Q: What is the target, and where on it does the binder sit?

A: It is a phage protein, or possibly one domain of it. The site spans strands, helices and adjoining loops, mixing hydrophobic side chains with acidic ones. All structures and binding effects here are computational predictions, with no experimental measurements behind them.

Q: The target sequence is: MHQNNLIYKGYRLTAKVSRAGGAIQLEAQPSGPVFTASITVVQAGAVQEGGDEYPVPQFAEGGFVYSPREAVHAAILHGREIVDGLTNTPS

The starting binder, a 126-residue nanobody, is: EVQLLESGGGLVQAGDSLRLSCAASGRTSSIFDIGWFRQAPGKEREFVAAIYWRAGVAYYADSVKGRFTISRDNAKNTVYLQMNSLKPEDTAIYYCAAKLRGRSSGYYTPDTYDYWGQGTQVTVSS

Co-folded model of the target and the binder:
């Protein structure tokens, strides 16, 4: 499922999904696995460090979702916001 | 090797505004984000706001959202925290901190920041 990647305004956005719950539970006791994600932002054609990895605010302070697709969607939306900031352009 | 210097703290009354400054020097191209943290007496240091050095996108703790605004002046390598509608609960030492590029993504917690200023006191009287 390659929708974890998106080219947007000359940047490659790559969602990195993390899974938790089920096997390891840290605080609340949700039923079944939960998901978070981060977003990697790399300018196309100018890779020197492999890009910057950004946290996604929806998942800060213990936030999560119940499907990988939802995690990817949130990460990509945030990645577009980051690129809009880097390029000084509206969405 | 980043150096951070806070300024702008002081004693104000509830409802007043203050603007804090965080001047960065040294290897500022290595900065991923600048965050503001605060520590009230008897409490742990807590996140207030952060701004990404290059992207200029900001993130706020819920307790200050709508009242505080973080901004950046590229020409001066300086980040500002505009604090409006101040409350006695905002009384704390305010620190700016720099997270370097190349770190894993993570929460806005003190342990993820590499360089710290010495802090500036903000006191809000009722």
């Amino acid at each position: 499922m390659h929708q974890n990647n998106l080219i947007y305004k000359g940047y490659r956005l790559t969602a990195k999904v993390s899974r938790a719950g089920g096997a390891i539970q840290l605080e609340a006791q949700p039923s079944g696995p939960v998901f978070t994600a981060s977003i990697t932002v790399v300018q196309a054609g100018a890779v020197q460090e492999g890009g910057d990895e950004y946290p996604v605010p929806q998942f800060a302070e213990g936030g999560f979702v119940y499907s990988p697709r939802e995690a990817v969607h949130a990460a990509i939306l945030h990645g577009r916001e980051i690129v809009d900031g880097l390029t000084n352009t509206p969405s | 090797e980043v150096q951070l210097l806070e300024s702008g703290g002081g004693l104000v009354q509830a409802g007043d505004s203050l603007r804090l400054s965080c001047a960065a020097s040294g290897r500022t191209s290595s900065i991923f984000d600048i965050g503001w943290f605060r520590q009230a007496p008897g409490k742990e240091r807590e996140f207030v706001a952060a701004i990404y050095w290059r992207a200029g996108v900001a993130y706020y703790a819920d307790s200050v959202k709508g009242r505080f605004t973080i901004s950046r002046d590229n020409a001066k390598n300086t980040v500002y925290l505009q604090m409006n509608s101040l409350k006695p609960e905002d009384t704390a030492i305010y620190y700016c901190a720099a997270k370097l590029r190349g770190r894993s993504s993570g929460y806005y917690t003190p342990d993820t920041y590499d360089y710290w200023g010495q802090g500036t006191q903000v006191t809000v009287s009722s």

Numbering runs sequentially along each chain, not by an antibody scheme. The first mutant combines F32Y, Y59F and S105K. Binder F32 in CDR1 rests on target D52 and Y54, Y59 in CDR2 on target P57 and A60, and S105 in CDR3 on target E53. Is the prediction a binding gain, a loss or neutral?

A: A large loss. The mutant has no reliable placement on the target, so there are no contacts to explain it or single out a replacement.

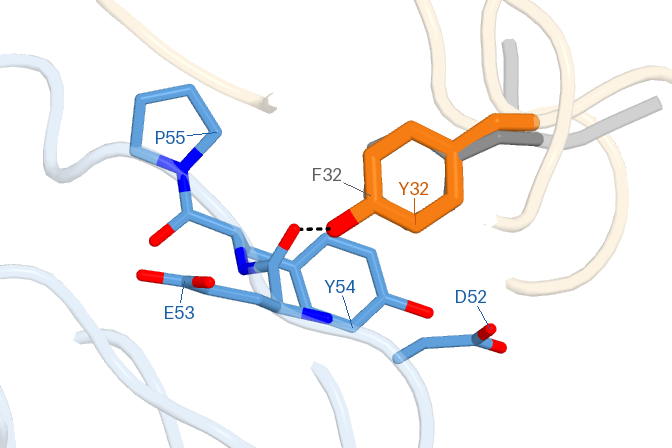
F32Y beside target D52, E53, Y54 and P55, with the old side chain gray, the new one orange and target residues blue. In every panel, a dashed line is a polar contact in that particular model; some don't hold up in repeat predictions, and the text doesn't count them.

Q: Next come R54Y, A55T and R101L. Binder R54 and A55 in CDR2 touch target L86, and R101 in CDR3 forms a salt bridge with target D52. Is this a predicted upgrade over the starting design?

A: No, a steep downgrade, with no trustworthy pose. Leucine cannot form the salt bridge, which may matter, but the CDR2 replacements could equally be responsible.

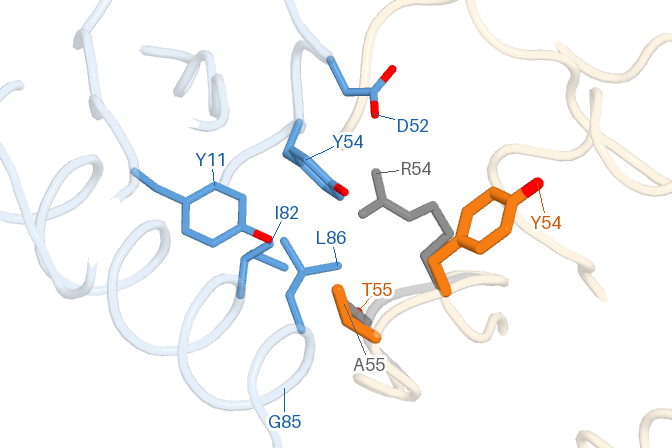
A55T and R54Y, laid onto the earlier design's pose, near target Y54, I82, G85 and L86.

Q: Should Y59W be avoided? The binder's tyrosine lies against target P57 and A60.

A: Yes, predicted binding drops. Tryptophan keeps target P57 but loses A60, and binder V57 leaves target I82. New hydrogen bonds from binder Y52 to target H78 and the P55 backbone don't compensate. The larger ring may fit poorly here.

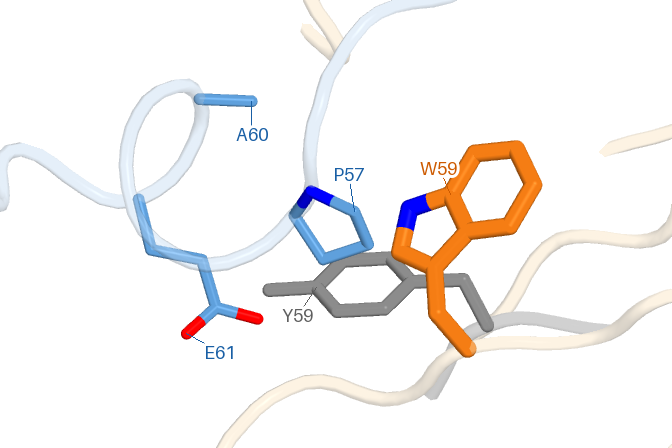
Y59W with target P57, A60 and E61.

Q: Take F32I, Y59I and G106W together. Binder F32 touches target D52 and Y54, Y59 touches target P57 and A60, and G106 in CDR3 only grazes target P55. How does modelled binding look?

A: Promising: it improves, and this becomes the best design so far. I32 keeps both partners, while I59 keeps target P57. W106 spreads over target K16, V17, S18, A37 and S38 and hydrogen-bonds to E53. Binder Y52 gains packing and a hydrogen bond with target H78, and binder A55 reaches target G85, though binder V57 loses I82. A broad indole with an NH donor plausibly suits strands beside a glutamate, but this mutant alone cannot assign credit.

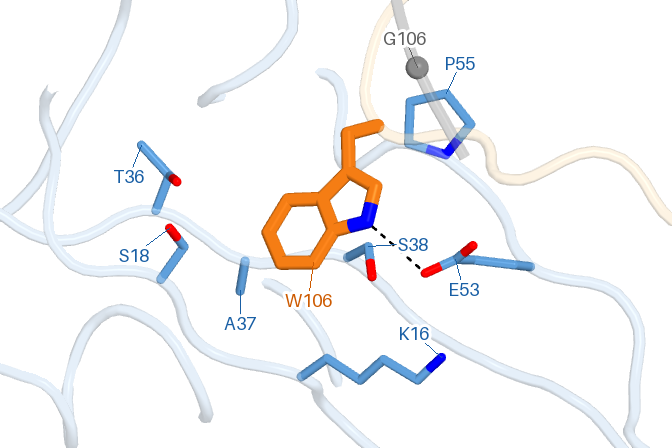
G106W with target K16, S18, A37, S38 and E53.

Q: On that new background come Y52L, V57P and S105R. In CDR2, binder Y52 packs against target Y54, H78 and I82 and hydrogen-bonds to H78, while V57 touches target E81. Binder S105 touches target P55 and makes a backbone hydrogen bond to E53. If built, would this beat the best design so far?

A: Probably not; it is predicted to fall far short, and no dependable pose emerges. The lost ring, a proline constraining the backbone or a bulky arginine could each contribute.

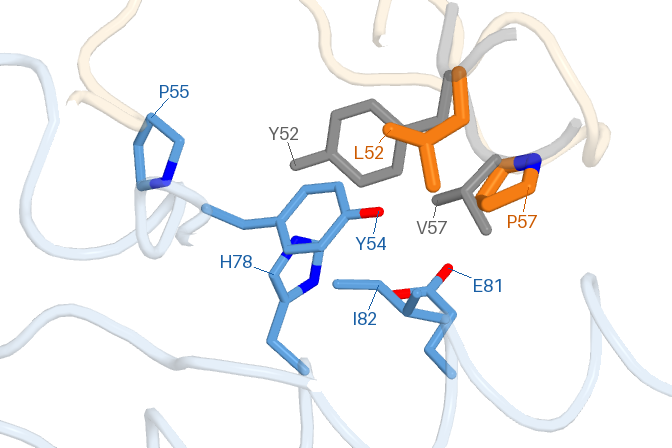
Y52L and V57P, laid onto the earlier design's pose, near target Y54, H78, E81 and I82.

Q: W106S replaces the binder tryptophan that covers target K16, V17, S18, A37 and S38 and bonds to E53. Is that a computed gain, loss or neutral?

A: A loss. Serine merely brushes target S38, E53, P55 and A60, and a new salt bridge from binder R101 to target E49 doesn't make up for it. This isolates the tryptophan's value, which probably comes from its reach across the strands.

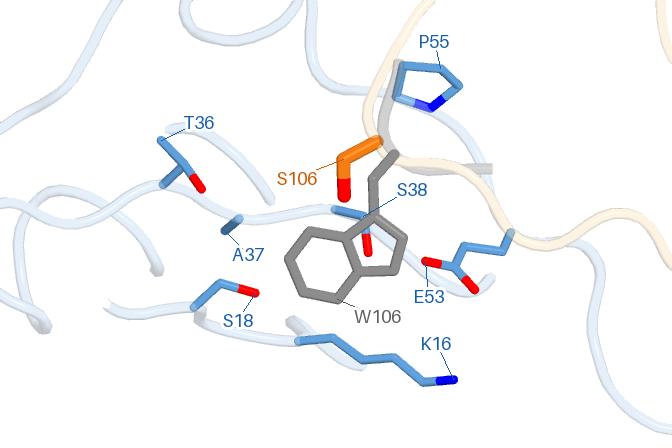
W106S with target K16, S18, A37, S38 and E53.

Q: Now W106S comes with I59Y and Y107F. Binder W106 covers the strands, I59 touches target P57, and Y107 in CDR3 touches target A60. Is an upgrade expected over the best design so far?

A: No, a large downgrade. The strand packing vanishes, although F107 keeps target A60, Y59 keeps P57 and bonds to target E61, and binder Y52 bonds to the target P55 backbone. The drop exceeds that of W106S alone, suggesting a further cost that these contacts don't explain.

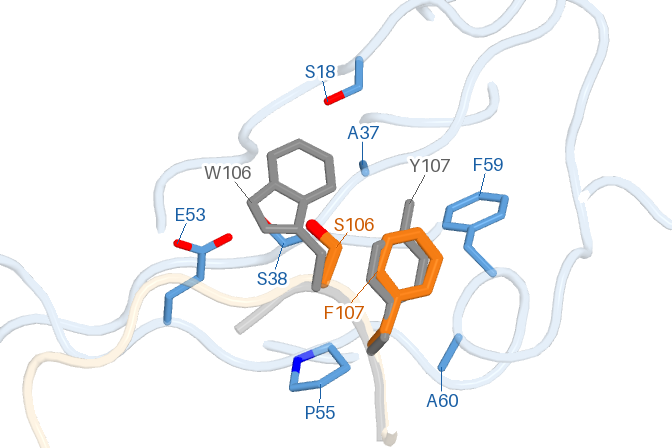
W106S and Y107F with target S18, S38, E53, P55 and A60.

Q: Binder Y108 in CDR3 rests on target P55 and A60. Should Y108N be avoided?

A: Yes, predicted binding falls sharply. Asparagine hydrogen-bonds to the target A60 backbone, and binder Y52 to the P55 backbone, but the ring's packing is gone. Binder S104 also loses its bond to target E53, and W106 loses target K16 and S18. The tyrosine may help seat the whole loop.

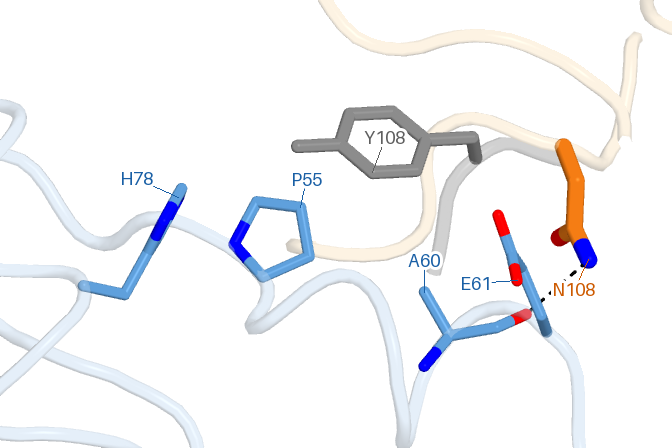
Y108N with target P55, A60, E61 and H78.

Q: Consider I32F, I59Y and W106S. Binder I32 touches target D52 and Y54, I59 touches target P57, and W106 lies across the strands. What is the predicted outlook for binding?

A: Poor; it deteriorates greatly. F32 and Y59 keep those partners, but S106 only skims target P55, and binder Y52 loses target H78. Since this fares worse than W106S alone, one or both isoleucines probably contribute.

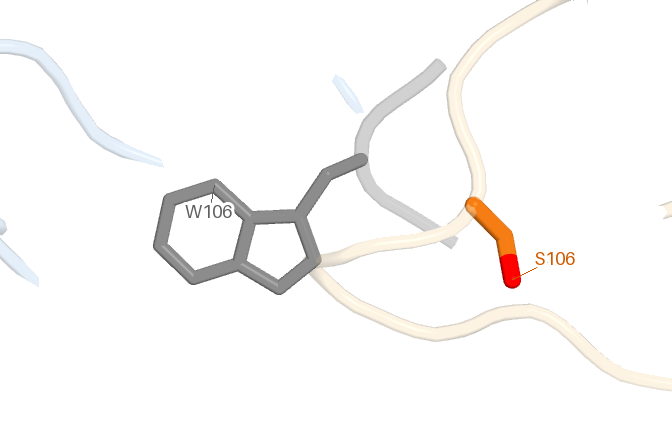
W106S, with the old binder laid onto the new pose and no target residue close enough to draw.

Q: Another mutant joins I32F, R103S and W106S. Binder I32 sits on target D52 and Y54, R103 in CDR3 grazes target E53, and W106 covers the strands. Would it outdo the best design so far if made?

A: Probably not; it is modelled as far weaker. F32 keeps its partners, but S103 has no steady contact and S106 only faint ones. Binder Y52 stops packing on target H78 and S104 loses its bond to target E53, although binder D62 moves away from the like-charged target E61. I32F, R103S or both seem to add to the cost of W106S.

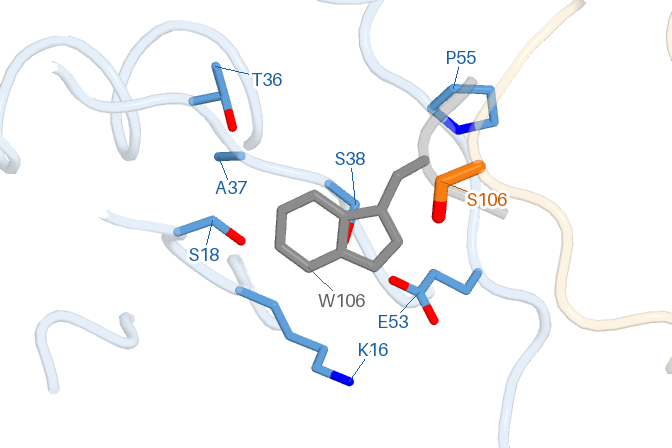
W106S with target K16, S18, T36, A37, S38 and E53.

Q: What about A55P, I59Y and Y108L? Binder A55 nestles against target I82, G85 and L86, I59 against target P57, and Y108 against target P55 and A60. Is the predicted label gain, loss or neutral?

A: Loss. The new proline touches target Y54 and L86. Y59 packs against target P55, P57 and H78, bonding to H78 and the P55 backbone, while L108 keeps both partners and adds a backbone bond to A60. However, binder I32 trades target D52 and Y54 for G51, and binder Y52 loses its H78 bond. The new contacts seem to come at the expense of established ones.

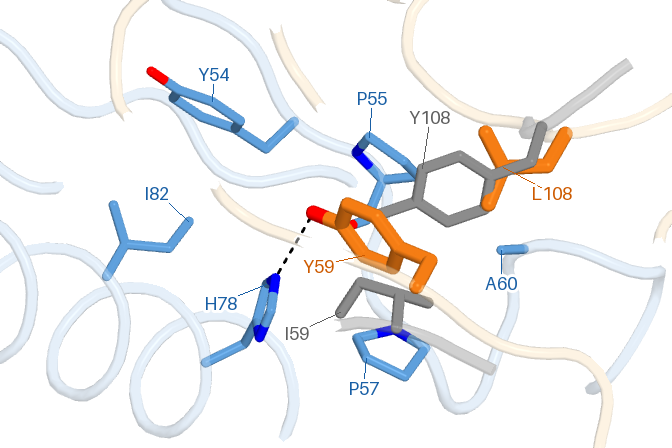
I59Y and Y108L with target P55, P57, A60 and H78.

Q: I32L changes the binder isoleucine on target D52 and Y54. Is it a predicted upgrade over the best design so far?

A: Yes, and it is carried forward as the best design so far. Leucine keeps the same partners, binder Y52 gains a hydrogen bond to the target P55 backbone, and binder D62 is no longer close to target E61. Leucine's different branching may let the binder settle better, though that bond and that charge relief also appear in weaker mutants.

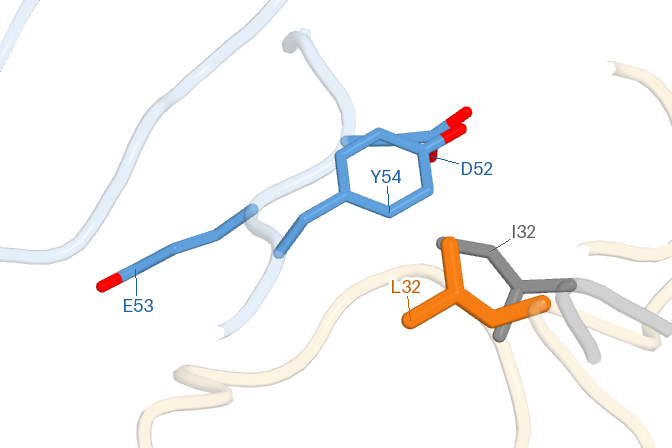
I32L with target D52, E53 and Y54.

Q: Binder A55 meets target I82, G85 and L86. Is A55G one to avoid?

A: Yes, computed binding drops. Glycine makes only faint contact with target G85 and L86. The alanine's methyl probably fills a small space against this helix, and glycine may also loosen the loop.

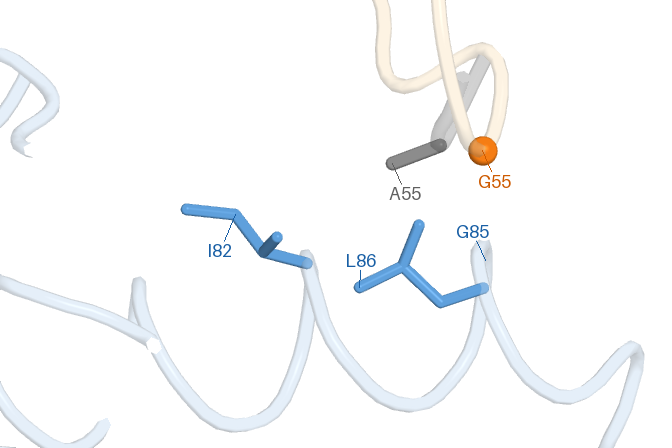
A55G with target I82, G85 and L86.

Q: Binder Y52 packs against target Y54, H78 and I82, and hydrogen-bonds to H78 and the P55 backbone. How does Y52H look for binding?

A: Unremarkable, with predicted binding about unchanged, so tyrosine stays. Histidine keeps target Y54 and I82 but loses H78 and both hydrogen bonds. Ring packing may therefore matter more here than those bonds.

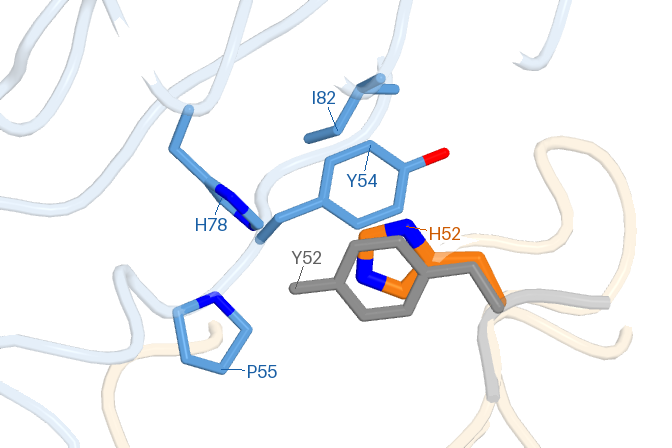
Y52H with target Y54, P55, H78 and I82.

Q: Binder S104 in CDR3 hydrogen-bonds to target E53. Assuming S104G were built, would it beat the best design so far?

A: Probably not; it is expected to fall short. Glycine hardly reaches target E53, and binder S105 loses its packing on target P55. The serine hydroxyl likely anchors this stretch of loop to the glutamate.

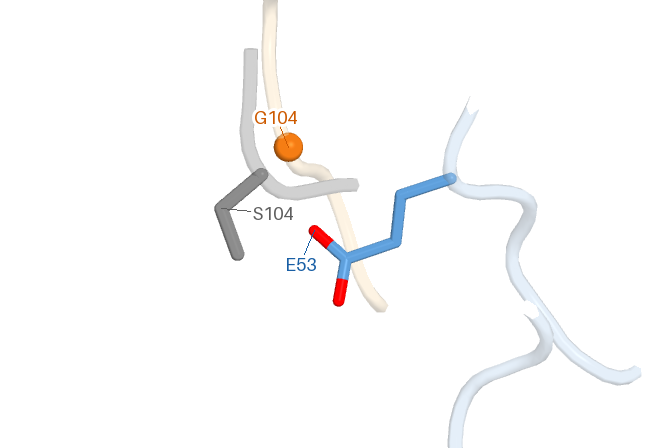
S104G with target E53.

Q: S105G changes the neighboring binder serine, which rests on target P55. Is the modelled effect a gain, a loss or neutral?

A: A loss. Glycine just skims target S38, E53, Y54 and P55. Binder Y52 loses its bond to the P55 backbone, and binder D62 again nears target E61. Less packing and a more flexible loop may let the binder shift.

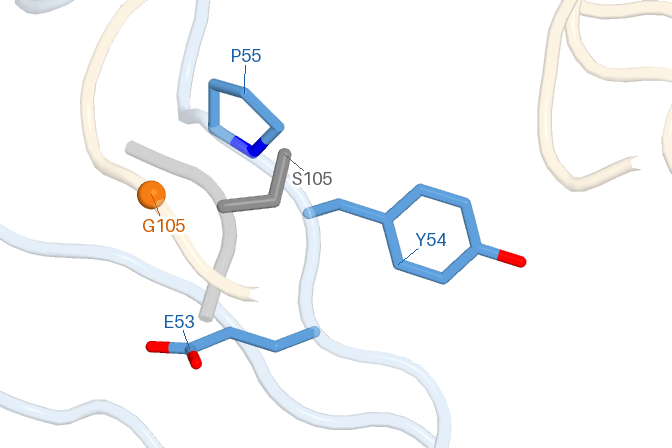
S105G with target E53, Y54 and P55.

Q: A55P alone replaces the binder alanine against target I82, G85 and L86. Is that a predicted upgrade?

A: No, a large downgrade. Proline keeps all three partners, and binder Y108 even gains a backbone bond to target A60, so the contacts don't explain it. Proline's restricted backbone and missing NH may suit this loop poorly.

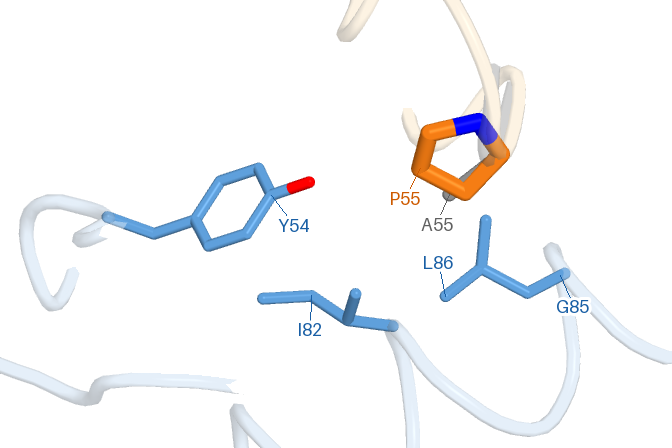
A55P with target Y54, I82, G85 and L86.

Q: Binder R103 only grazes target E53. Should R103K be avoided?

A: Not necessarily; it is predicted to be neutral, and arginine stays. Lysine keeps the positive charge and the same marginal contact, which probably explains the tie.

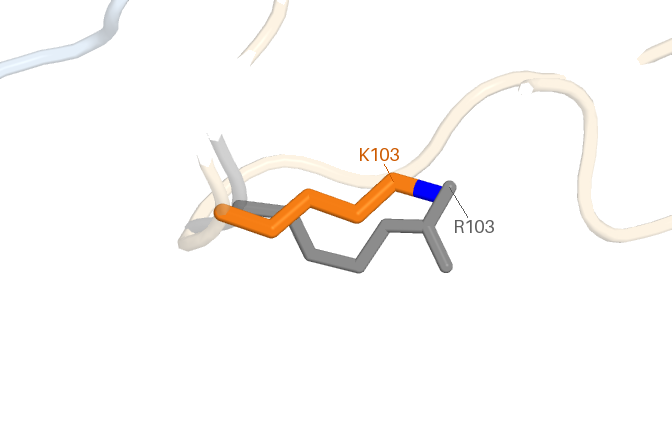
R103K, with no target residue close enough to draw.

Q: A55Y puts a tyrosine where the binder's alanine meets target I82, G85 and L86. How does computed binding look?

A: Poor; it deteriorates sharply, and no credible pose is found. The ring is probably too large for the space against the helix. With glycine and proline also weaker, this position seems to need a small side chain and an ordinary backbone.

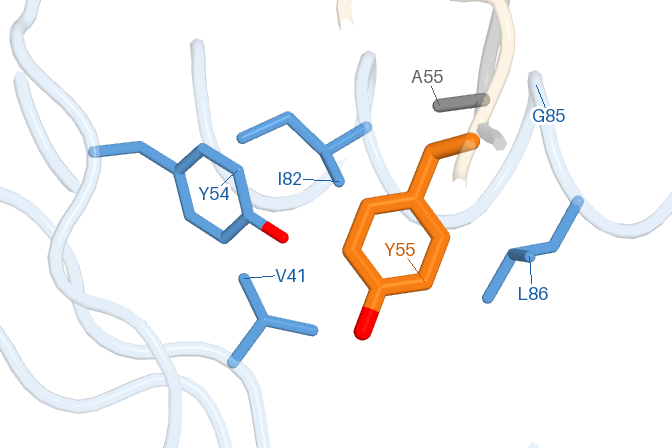
A55Y with target V41, Y54, I82, G85 and L86.

Q: Which design is best overall?

A: The one carrying F32L, Y59I and G106W. It is predicted to bind far better than the start, with a confidently modelled interface.

Its sequence is: EVQLLESGGGLVQAGDSLRLSCAASGRTSSILDIGWFRQAPGKEREFVAAIYWRAGVAIYADSVKGRFTISRDNAKNTVYLQMNSLKPEDTAIYYCAAKLRGRSSWYYTPDTYDYWGQGTQVTVSS

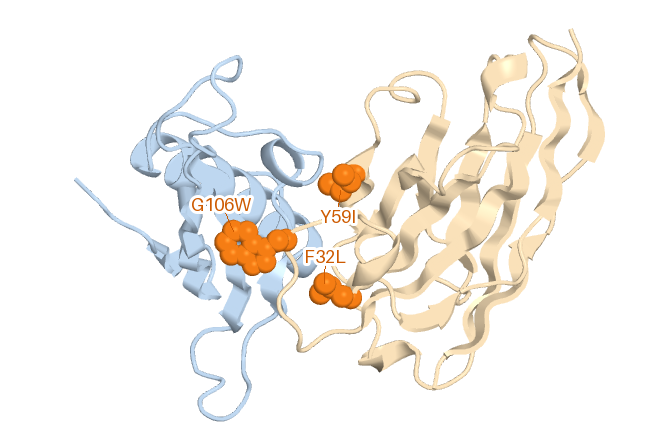
The whole final complex, with the target pale blue, the binder pale orange and side chains that differ from the start as orange spheres.

Q: What does this target want from a binder?

A: In CDR3, the predictions favor tryptophan at 106, covering the target's strands and bonding to E53. They favor serines at 104 and 105, against target E53 and P55, and tyrosine at 108, over target P55 and A60. Binder R101 pairs with target D52 and Y107 touches target A60, but neither is tested alone. Position 103 takes arginine or lysine.

In CDR1, the predictions favor leucine at 32, against target D52 and Y54. In CDR2, they favor alanine at 55 against the target's I82, G85 and L86, and accept tyrosine or histidine at 52 against target Y54 and I82. Isoleucine at 59 sits on target P57, though its own contribution is never isolated.

They disfavor glycine, proline or tyrosine at binder position 55, glycine at 104 or 105, tryptophan at 59, and small polar residues at 106 or 108. In these models, an added hydrogen bond does not make up for lost packing.